# Designing a minibinder for NADH-quinone oxidoreductase subunit E

The target is bacterial NADH-quinone oxidoreductase subunit E.

Target sequence: MEVTKQVLSESIKEKIKAEVSKYPSGEAALLPALYIVQDDLGYISPESVDGISELLKIPSSKITGVSTFYSMFNNKPVGKYLLQLCTSISCYLAGSDELFEYISKKLKINAGETTPDGKFTLMKVECLASCGTAPVLQINNDYHENMTIEKVDELLKKLS

Starting binder: GRLYEATASRRDSDGDLVRVTARFRASDADLADLLRGPMPIRDVSVERAPRPYQAMAYSFATPEGLAVQAMLRDRGRWVPVEVVPAREIAQ

Predicted structure:
């Protein structure tokens, strides 16, 4: 019953094939393919590595070498909402540490952790903001600029 | 090992031209391993302020030589940059 969620669906396979057709070879499409999987499934599972290996003709060990090298790929399950808070210098000066502490205390989790109900994962990331947009909080693919404690509360209330 | 460099460009979502440069060393063993599949690159830099950018890249072998695929993080999403040949550069 739950086993079928661990393999690439035909829909995801078709997305990867369509993306791969834009590249001169399977090797050139590896990062785009990994991103398609992560964007849809939330993380790079061992079963998804095997699926990419079949589609791109790249050994699974080479795929894993790439997916584990870059910290941006999740190699373990993450919560329904991945909260990524920018910690660059411009965000730090704009109060990102205070915002992080607020979120961490409110959700009762530290960086890299997921709430017990599986809903939120909290992470620190770099290079999301410029001087005029700091601090930035990204929720999955939604990019939120000029964040305040009030804006965080509104967003978390909506996602609860 | 031999030193390689590749530079690729794309316009970001604001229309700004962004340039990504990847540099890597490859020993004879590394070159043989590249025939088996791609290898990640540690030394990746982005030229162009006014915004900070994250980039990543990996190298792979083609019949014409070594190539690099780079990715740029544009407003939270990773987007591909043009695939380009890697050139051996003088030490």
């Amino acid at each position: 019953m739950e086993v079928t969620k661990q393999v690439l669906s035909e829909s995801i396979k078709e997305k990867i094939k369509a993306e791969v057709s834009k590249y001169p070879s399977g090797e050139a499409a590896l990062l785009p393919a990994l991103y398609i999987v992560q964007d849809d499934l939330g993380y790079i599972s061992p079963e998804s590595v095997d699926g990419i290996s079949e589609l791109l003709k790249i050994p699974s060990s080479k795929i894993t070498g790439v997916s584990t090298f870059y910290s941006m790929f999740n190699n373990k399950p993450v919560g329904k909402y991945l909260l990524q808070l920018c910690t660059s210098i411009s965000c730090y000066l704009a109060g990102s540490d205070e915002l992080f502490e607020y979120i961490s205390k409110k959700l009762k989790i530290n960086a890299g952790e997921t709430t017990p109900d599986g809903k939120f994962t909290l992470m620190k990331v770099e290079c999301l903001a410029s001087c005029g947009t700091a601090p930035v909080l990204q929720i999955n693919n939604d990019y939120h600029e000029n964040m305040t404690i009030e804006k965080v509360d509104e967003l978390l209330k909506k996602l609860s | 090992g031999r030193l390689y460099e590749a530079t690729a460009s794309r316009r970001d979502s604001d229309g700004d031209l962004v340039r990504v440069t990847a540099r890597f060393r490859a020993s004879d063993a590394d070159l043989a391993d590249l025939l088996r599949g791609p290898m990640p690159i540690r030394d990746v830099s982005v030229e162009r302020a006014p915004r900070p950018y994250q980039a990543m890249a990996y190298s792979f072998a083609t019949p014409e030589g070594l190539a690099v695929q780079a990715m740029l993080r544009d407003r939270g999403r990773w987007v591909p940059v043009e695939v380009v040949p890697a050139r051996e550069i003088a030490q």

All structures here are computer models, and all effects on binding are predicted from them rather than measured.

## The binder's strands

Problem: Binder Arg77, on strand 6, only grazes target Tyr35 and Asn141. What does Arg77→Met do?

Solution: Predicted affinity falls sharply, and the model finds no convincing placement for the binder. Arginine's sparse contacts do not explain so large an effect.

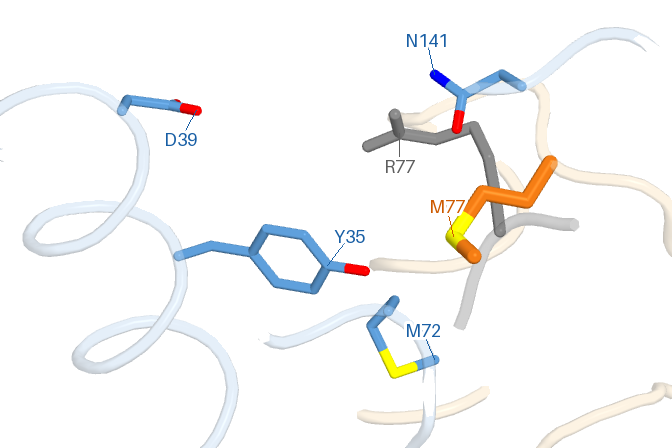
Arg77→Met near target Tyr35 and Asn141, with the old side chain gray, the new one orange and target residues blue. These views use one predicted model apiece and draw its polar contacts as dashes; the text follows the consensus of the predictions, so the two can differ.

Problem: Binder Gln69, on strand 5, lightly touches target Tyr23 and Ala28. How does Gln69→Asp fare?

Solution: The variant is much less likely to bind, by the model, and has no reliable pose. A negative charge may be costly beside these largely nonpolar neighbours.

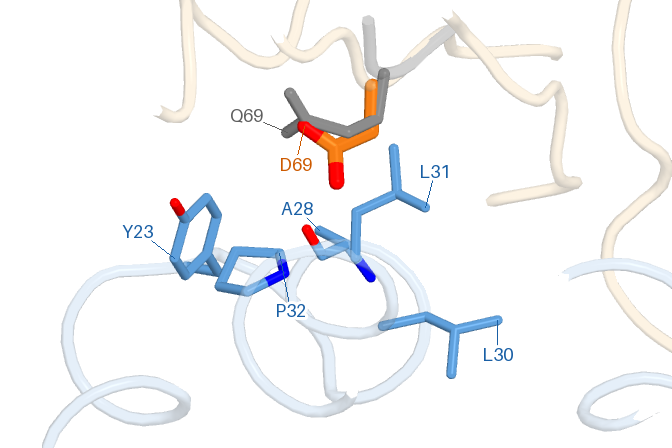
Gln69→Asp with target Tyr23, Ala28, Leu31 and Pro32.

Problem: Binder Phe60, on strand 4, rests against target Glu27 and Ala28. What follows from Phe60→Met?

Solution: Predicted binding is weaker. Methionine keeps both partners, but binder Pro52 leaves target Ala129 and Ser130. A flat, rigid ring may seat the strand better than a flexible chain.

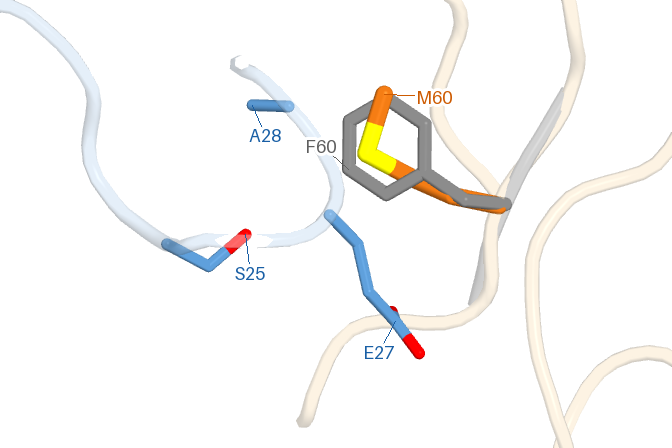
Phe60→Met beside target Ser25, Glu27 and Ala28.

## Around target Lys62

Problem: Binder Asp33, in helix 1, forms a salt bridge with target Lys62. What is the effect of Asp33→Met?

Solution: This is a predicted loss. Methionine hardly reaches Lys62, and the backbone hydrogen bonds from binder Gly37 and Pro38 to that lysine disappear. The charge pair probably anchors the adjoining loop.

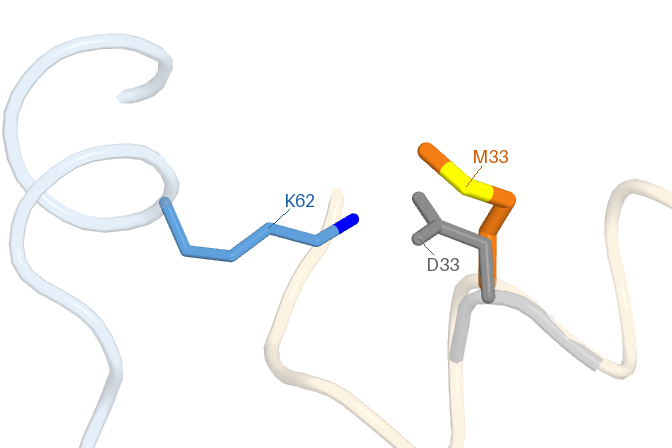
Asp33→Met next to target Lys62.

Problem: In that loop, binder Pro38 contacts target Ile58 and hydrogen-bonds through its backbone to Lys62, which binder Met39 brushes. On strand 5, binder Arg73 lies against target Leu128 and hydrogen-bonds to Gln138. What about Pro38→Ile/Met39→Ile/Arg73→Tyr?

Solution: The variant is predicted to bind more weakly. Ile38 meets target Glu27, Leu30 and Ile58, Ile39 has no lasting contact, and Tyr73 keeps arginine's partners. The salt bridge and hydrogen bonds to Lys62 vanish, a plausible cause, though no single substitution can be blamed.

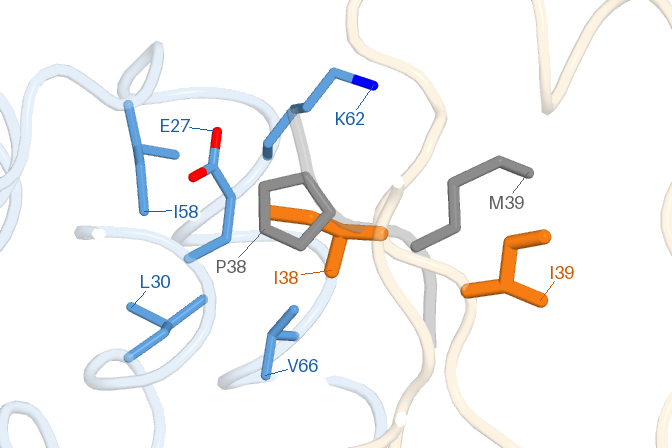
Pro38→Ile/Met39→Ile with target Glu27, Leu30, Ile58 and Lys62.

## The Tyr70 patch and the Ala129 loop

Problem: Binder Met56, on strand 4, nestles among target Leu31, Tyr70, Met72 and Phe73. How does Met56→Phe compare?

Solution: Predicted affinity falls. Phenylalanine retains only Tyr70 and Met72, and binder Pro52 loses target Ala129. The ring may be too bulky for this hydrophobic patch.

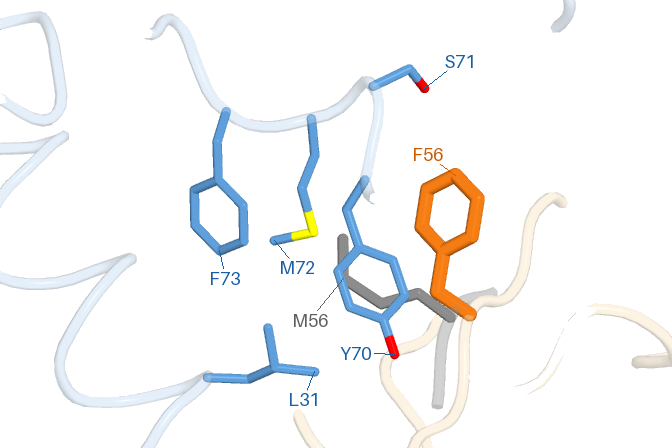
Met56→Phe among target Leu31, Tyr70, Met72 and Phe73.

Problem: With binder Met56 still touching those four target residues, what does Met56→Val do?

Solution: It brings a predicted gain and enters the working design. Valine also touches only Tyr70 and Met72, so its compact, strand-favoring shape may be what counts. Elsewhere, binder Met71 gains target Tyr35, and binder Arg51 hydrogen-bonds to the backbone of target Ala129 as binder Pro52 withdraws.

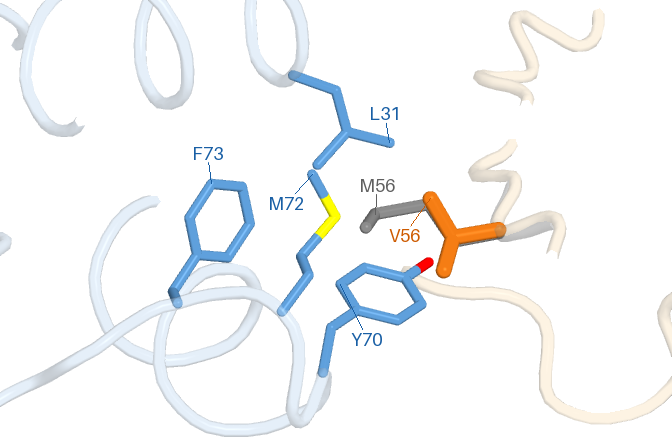
Met56→Val among target Leu31, Tyr70, Met72 and Phe73.

Problem: Binder Arg51, in a loop, now both lies against target Ala129 and hydrogen-bonds to it. What happens with Arg51→Ser?

Solution: Predicted binding is essentially unchanged, and the working design keeps arginine. Serine makes no persistent contact, suggesting that the hydrogen bond contributes little.

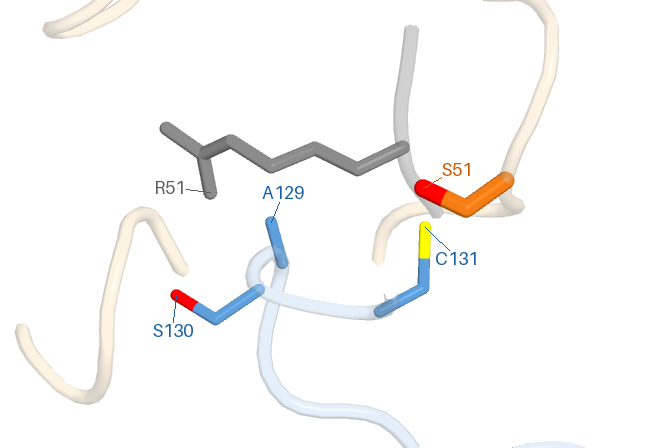
Arg51→Ser near target Ala129, Ser130 and Cys131.

## Along the target's helices

Problem: Binder Pro38 now sits against target Leu30 and Ile58, with its backbone hydrogen-bonded to Lys62. How does Pro38→Lys fare?

Solution: The model rates it less likely to bind. Lys38 only skims target Lys62, and binder Asp33 and Gly37 lose their bonds to that residue. Proline's rigidity probably shapes the loop, and like charges may also repel.

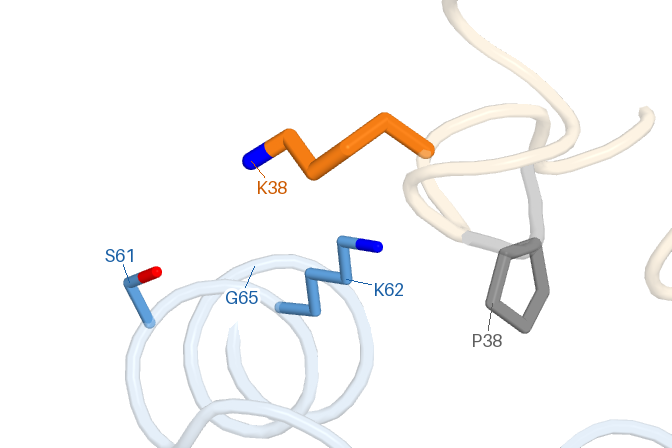
Pro38→Lys near target Ser61, Lys62 and Gly65, with the old binder laid onto the new pose.

Problem: Binder Trp78, on strand 6, lies against target Tyr35 and Met72 and makes a backbone hydrogen bond to Tyr35. What comes of Trp78→Leu?

Solution: Predicted binding weakens. Leucine keeps both neighbours but loses the hydrogen bond. Although small contacts appear elsewhere, the salt bridge from binder Arg75 to target Glu145 breaks. The broad indole ring may hold this end of the sheet in place.

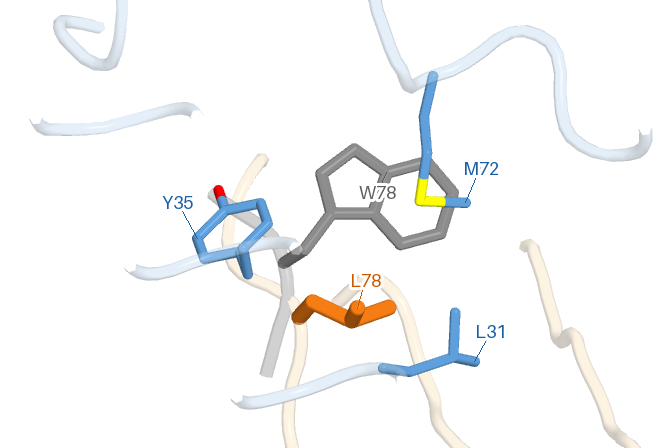
Trp78→Leu with target Leu31, Tyr35 and Met72.

Problem: Binder Tyr58, on strand 4, hydrogen-bonds to the backbone of target Glu27, Ala28 and Leu30, and presses on Glu27, Leu30 and Leu31. What does Tyr58→Asn do?

Solution: Predicted affinity rises, and Asn58 joins Val56 in the working design. Asparagine gives up those hydrogen bonds and touches target Leu31 and Val66. Binder Val56 reaches target Leu31, and binder Asp33 adds a backbone hydrogen bond to target Lys62. The smaller residue may let the surfaces settle together better.

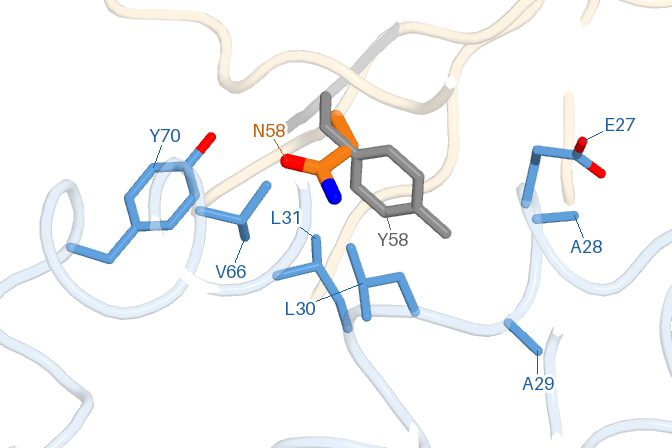
Tyr58→Asn with target Glu27, Ala28, Leu30, Leu31 and Val66.

## The binder's loops and neighbouring strands

Problem: In the binder's loops, Arg42 touches target Phe69, Arg51 touches target Ser130, and Gly76 hydrogen-bonds through its backbone to target Gln138. What is the effect of Arg42→Gln/Arg51→Lys/Gly76→Met?

Solution: The predicted loss is large, with no dependable pose. Position 51 tolerated serine earlier, so suspicion falls on the other two. Glycine may permit a turn that methionine strains, but this round cannot separate the effects.

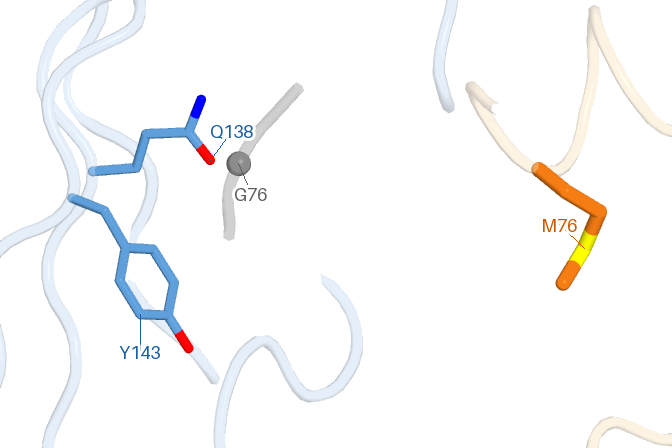
Gly76→Met near target Gln138 and Tyr143, with the variant laid onto the earlier design's pose.

Problem: Binder Pro38 contacts target Glu27, Leu30 and Ile58, binder Pro40 contacts target Phe69 and Tyr70, and binder Trp78 holds target Tyr35 and Met72. How does Pro38→Tyr/Pro40→Phe/Trp78→Val fare?

Solution: Predicted binding is far weaker, and the model cannot place the binder with confidence. Two added rings might distort the loop, while valine removes much of tryptophan's surface; either could contribute.

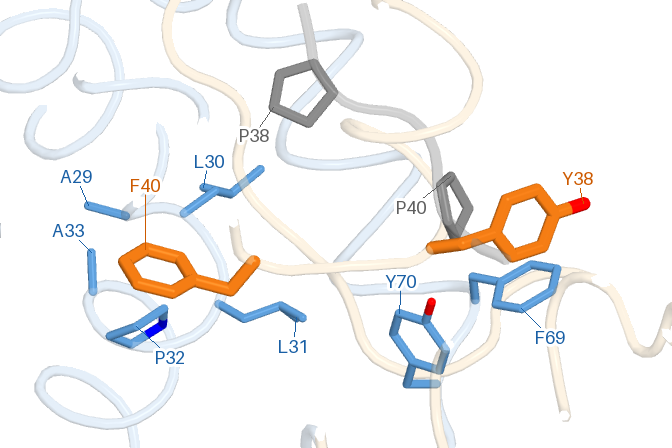
Pro38→Tyr/Pro40→Phe near target Leu30, Phe69 and Tyr70, with the variant laid onto the earlier design's pose.

Problem: Binder Trp78 still rests on target Tyr35 and Met72. What does Trp78→Ser do alone?

Solution: Predicted affinity drops steeply, leaving no trustworthy pose. Together with the milder loss for leucine, this suggests that the site needs a large hydrophobic side chain.

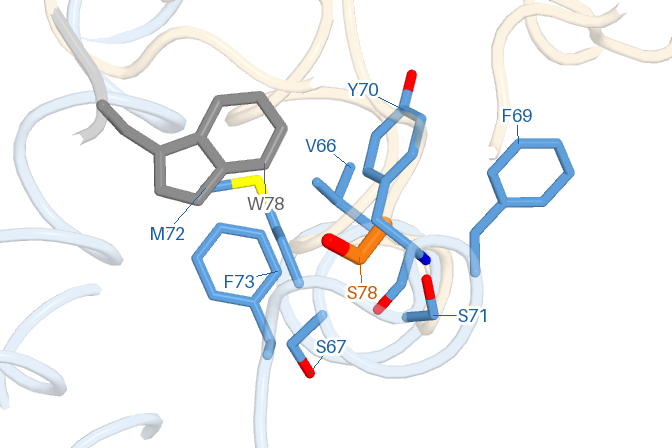
Trp78→Ser near target Tyr70, Met72 and Phe73, with the variant laid onto the earlier design's pose.

Problem: Binder Pro52, in a loop, touches target Ala129 and Ser130, binder Gln69 now touches target Tyr23 and Pro32, and the binder's terminal Gln91 has no regular partner. What follows from Pro52→Leu/Gln69→Met/Gln91→Asn?

Solution: The variant is predicted to bind more tightly, and all three substitutions are kept. Leu52 meets target Cys127, Met69 spans target Tyr23, Ala28, Leu31 and Pro32, and Asn91 stays clear. Hydrophobic packing at 69 would fit the earlier aspartate result, but its contribution is not isolated.

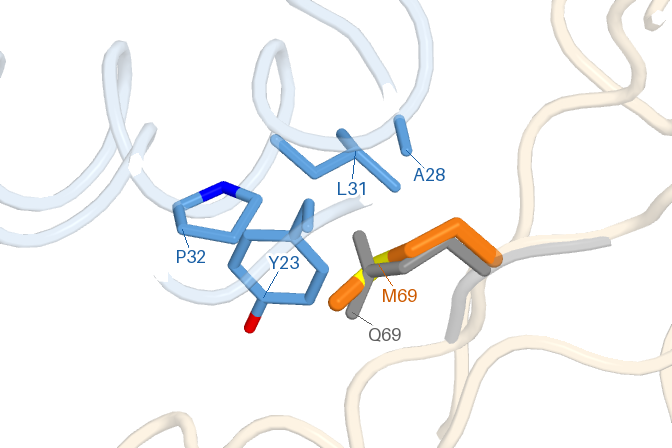
Gln69→Met with target Tyr23, Ala28, Leu31 and Pro32.

## The whole interface

The best design carries Pro52→Leu/Met56→Val/Tyr58→Asn/Gln69→Met/Gln91→Asn. It has a confidently modelled interface and is predicted to bind far more tightly than the starting binder.

Final binder: GRLYEATASRRDSDGDLVRVTARFRASDADLADLLRGPMPIRDVSVERAPRLYQAVANSFATPEGLAVMAMLRDRGRWVPVEVVPAREIAN

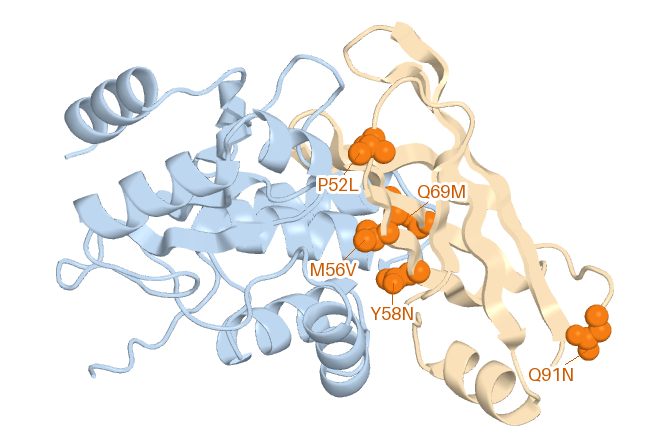
The final complex, with the target pale blue, the binder pale orange and side chains that differ from the start as orange spheres.

Against the target's patch of Leu31, Val66, Tyr70 and Met72, the predictions favor compact binder residues: valine at 56 and asparagine at 58. They favor large rings farther out, with binder Phe60 on target Glu27 and Ala28, and binder Trp78 on target Tyr35 and Met72. Binder methionines at 69 and 71 cover target Leu31 and Pro32.

For the polar anchors, the predictions favor an acid at binder 33 facing target Lys62, with proline at 38 in the adjoining loop. They also favor keeping binder Arg77, for unclear reasons. Binder Pro40, Arg42, Arg73 and Gly76 make contacts but were changed only in combinations, while Arg51 appears dispensable.

The predictions argue against bulk at binder 56, aspartate at 69, lysine at 38, a smaller residue at 78, and changes that loosen the hold on target Lys62.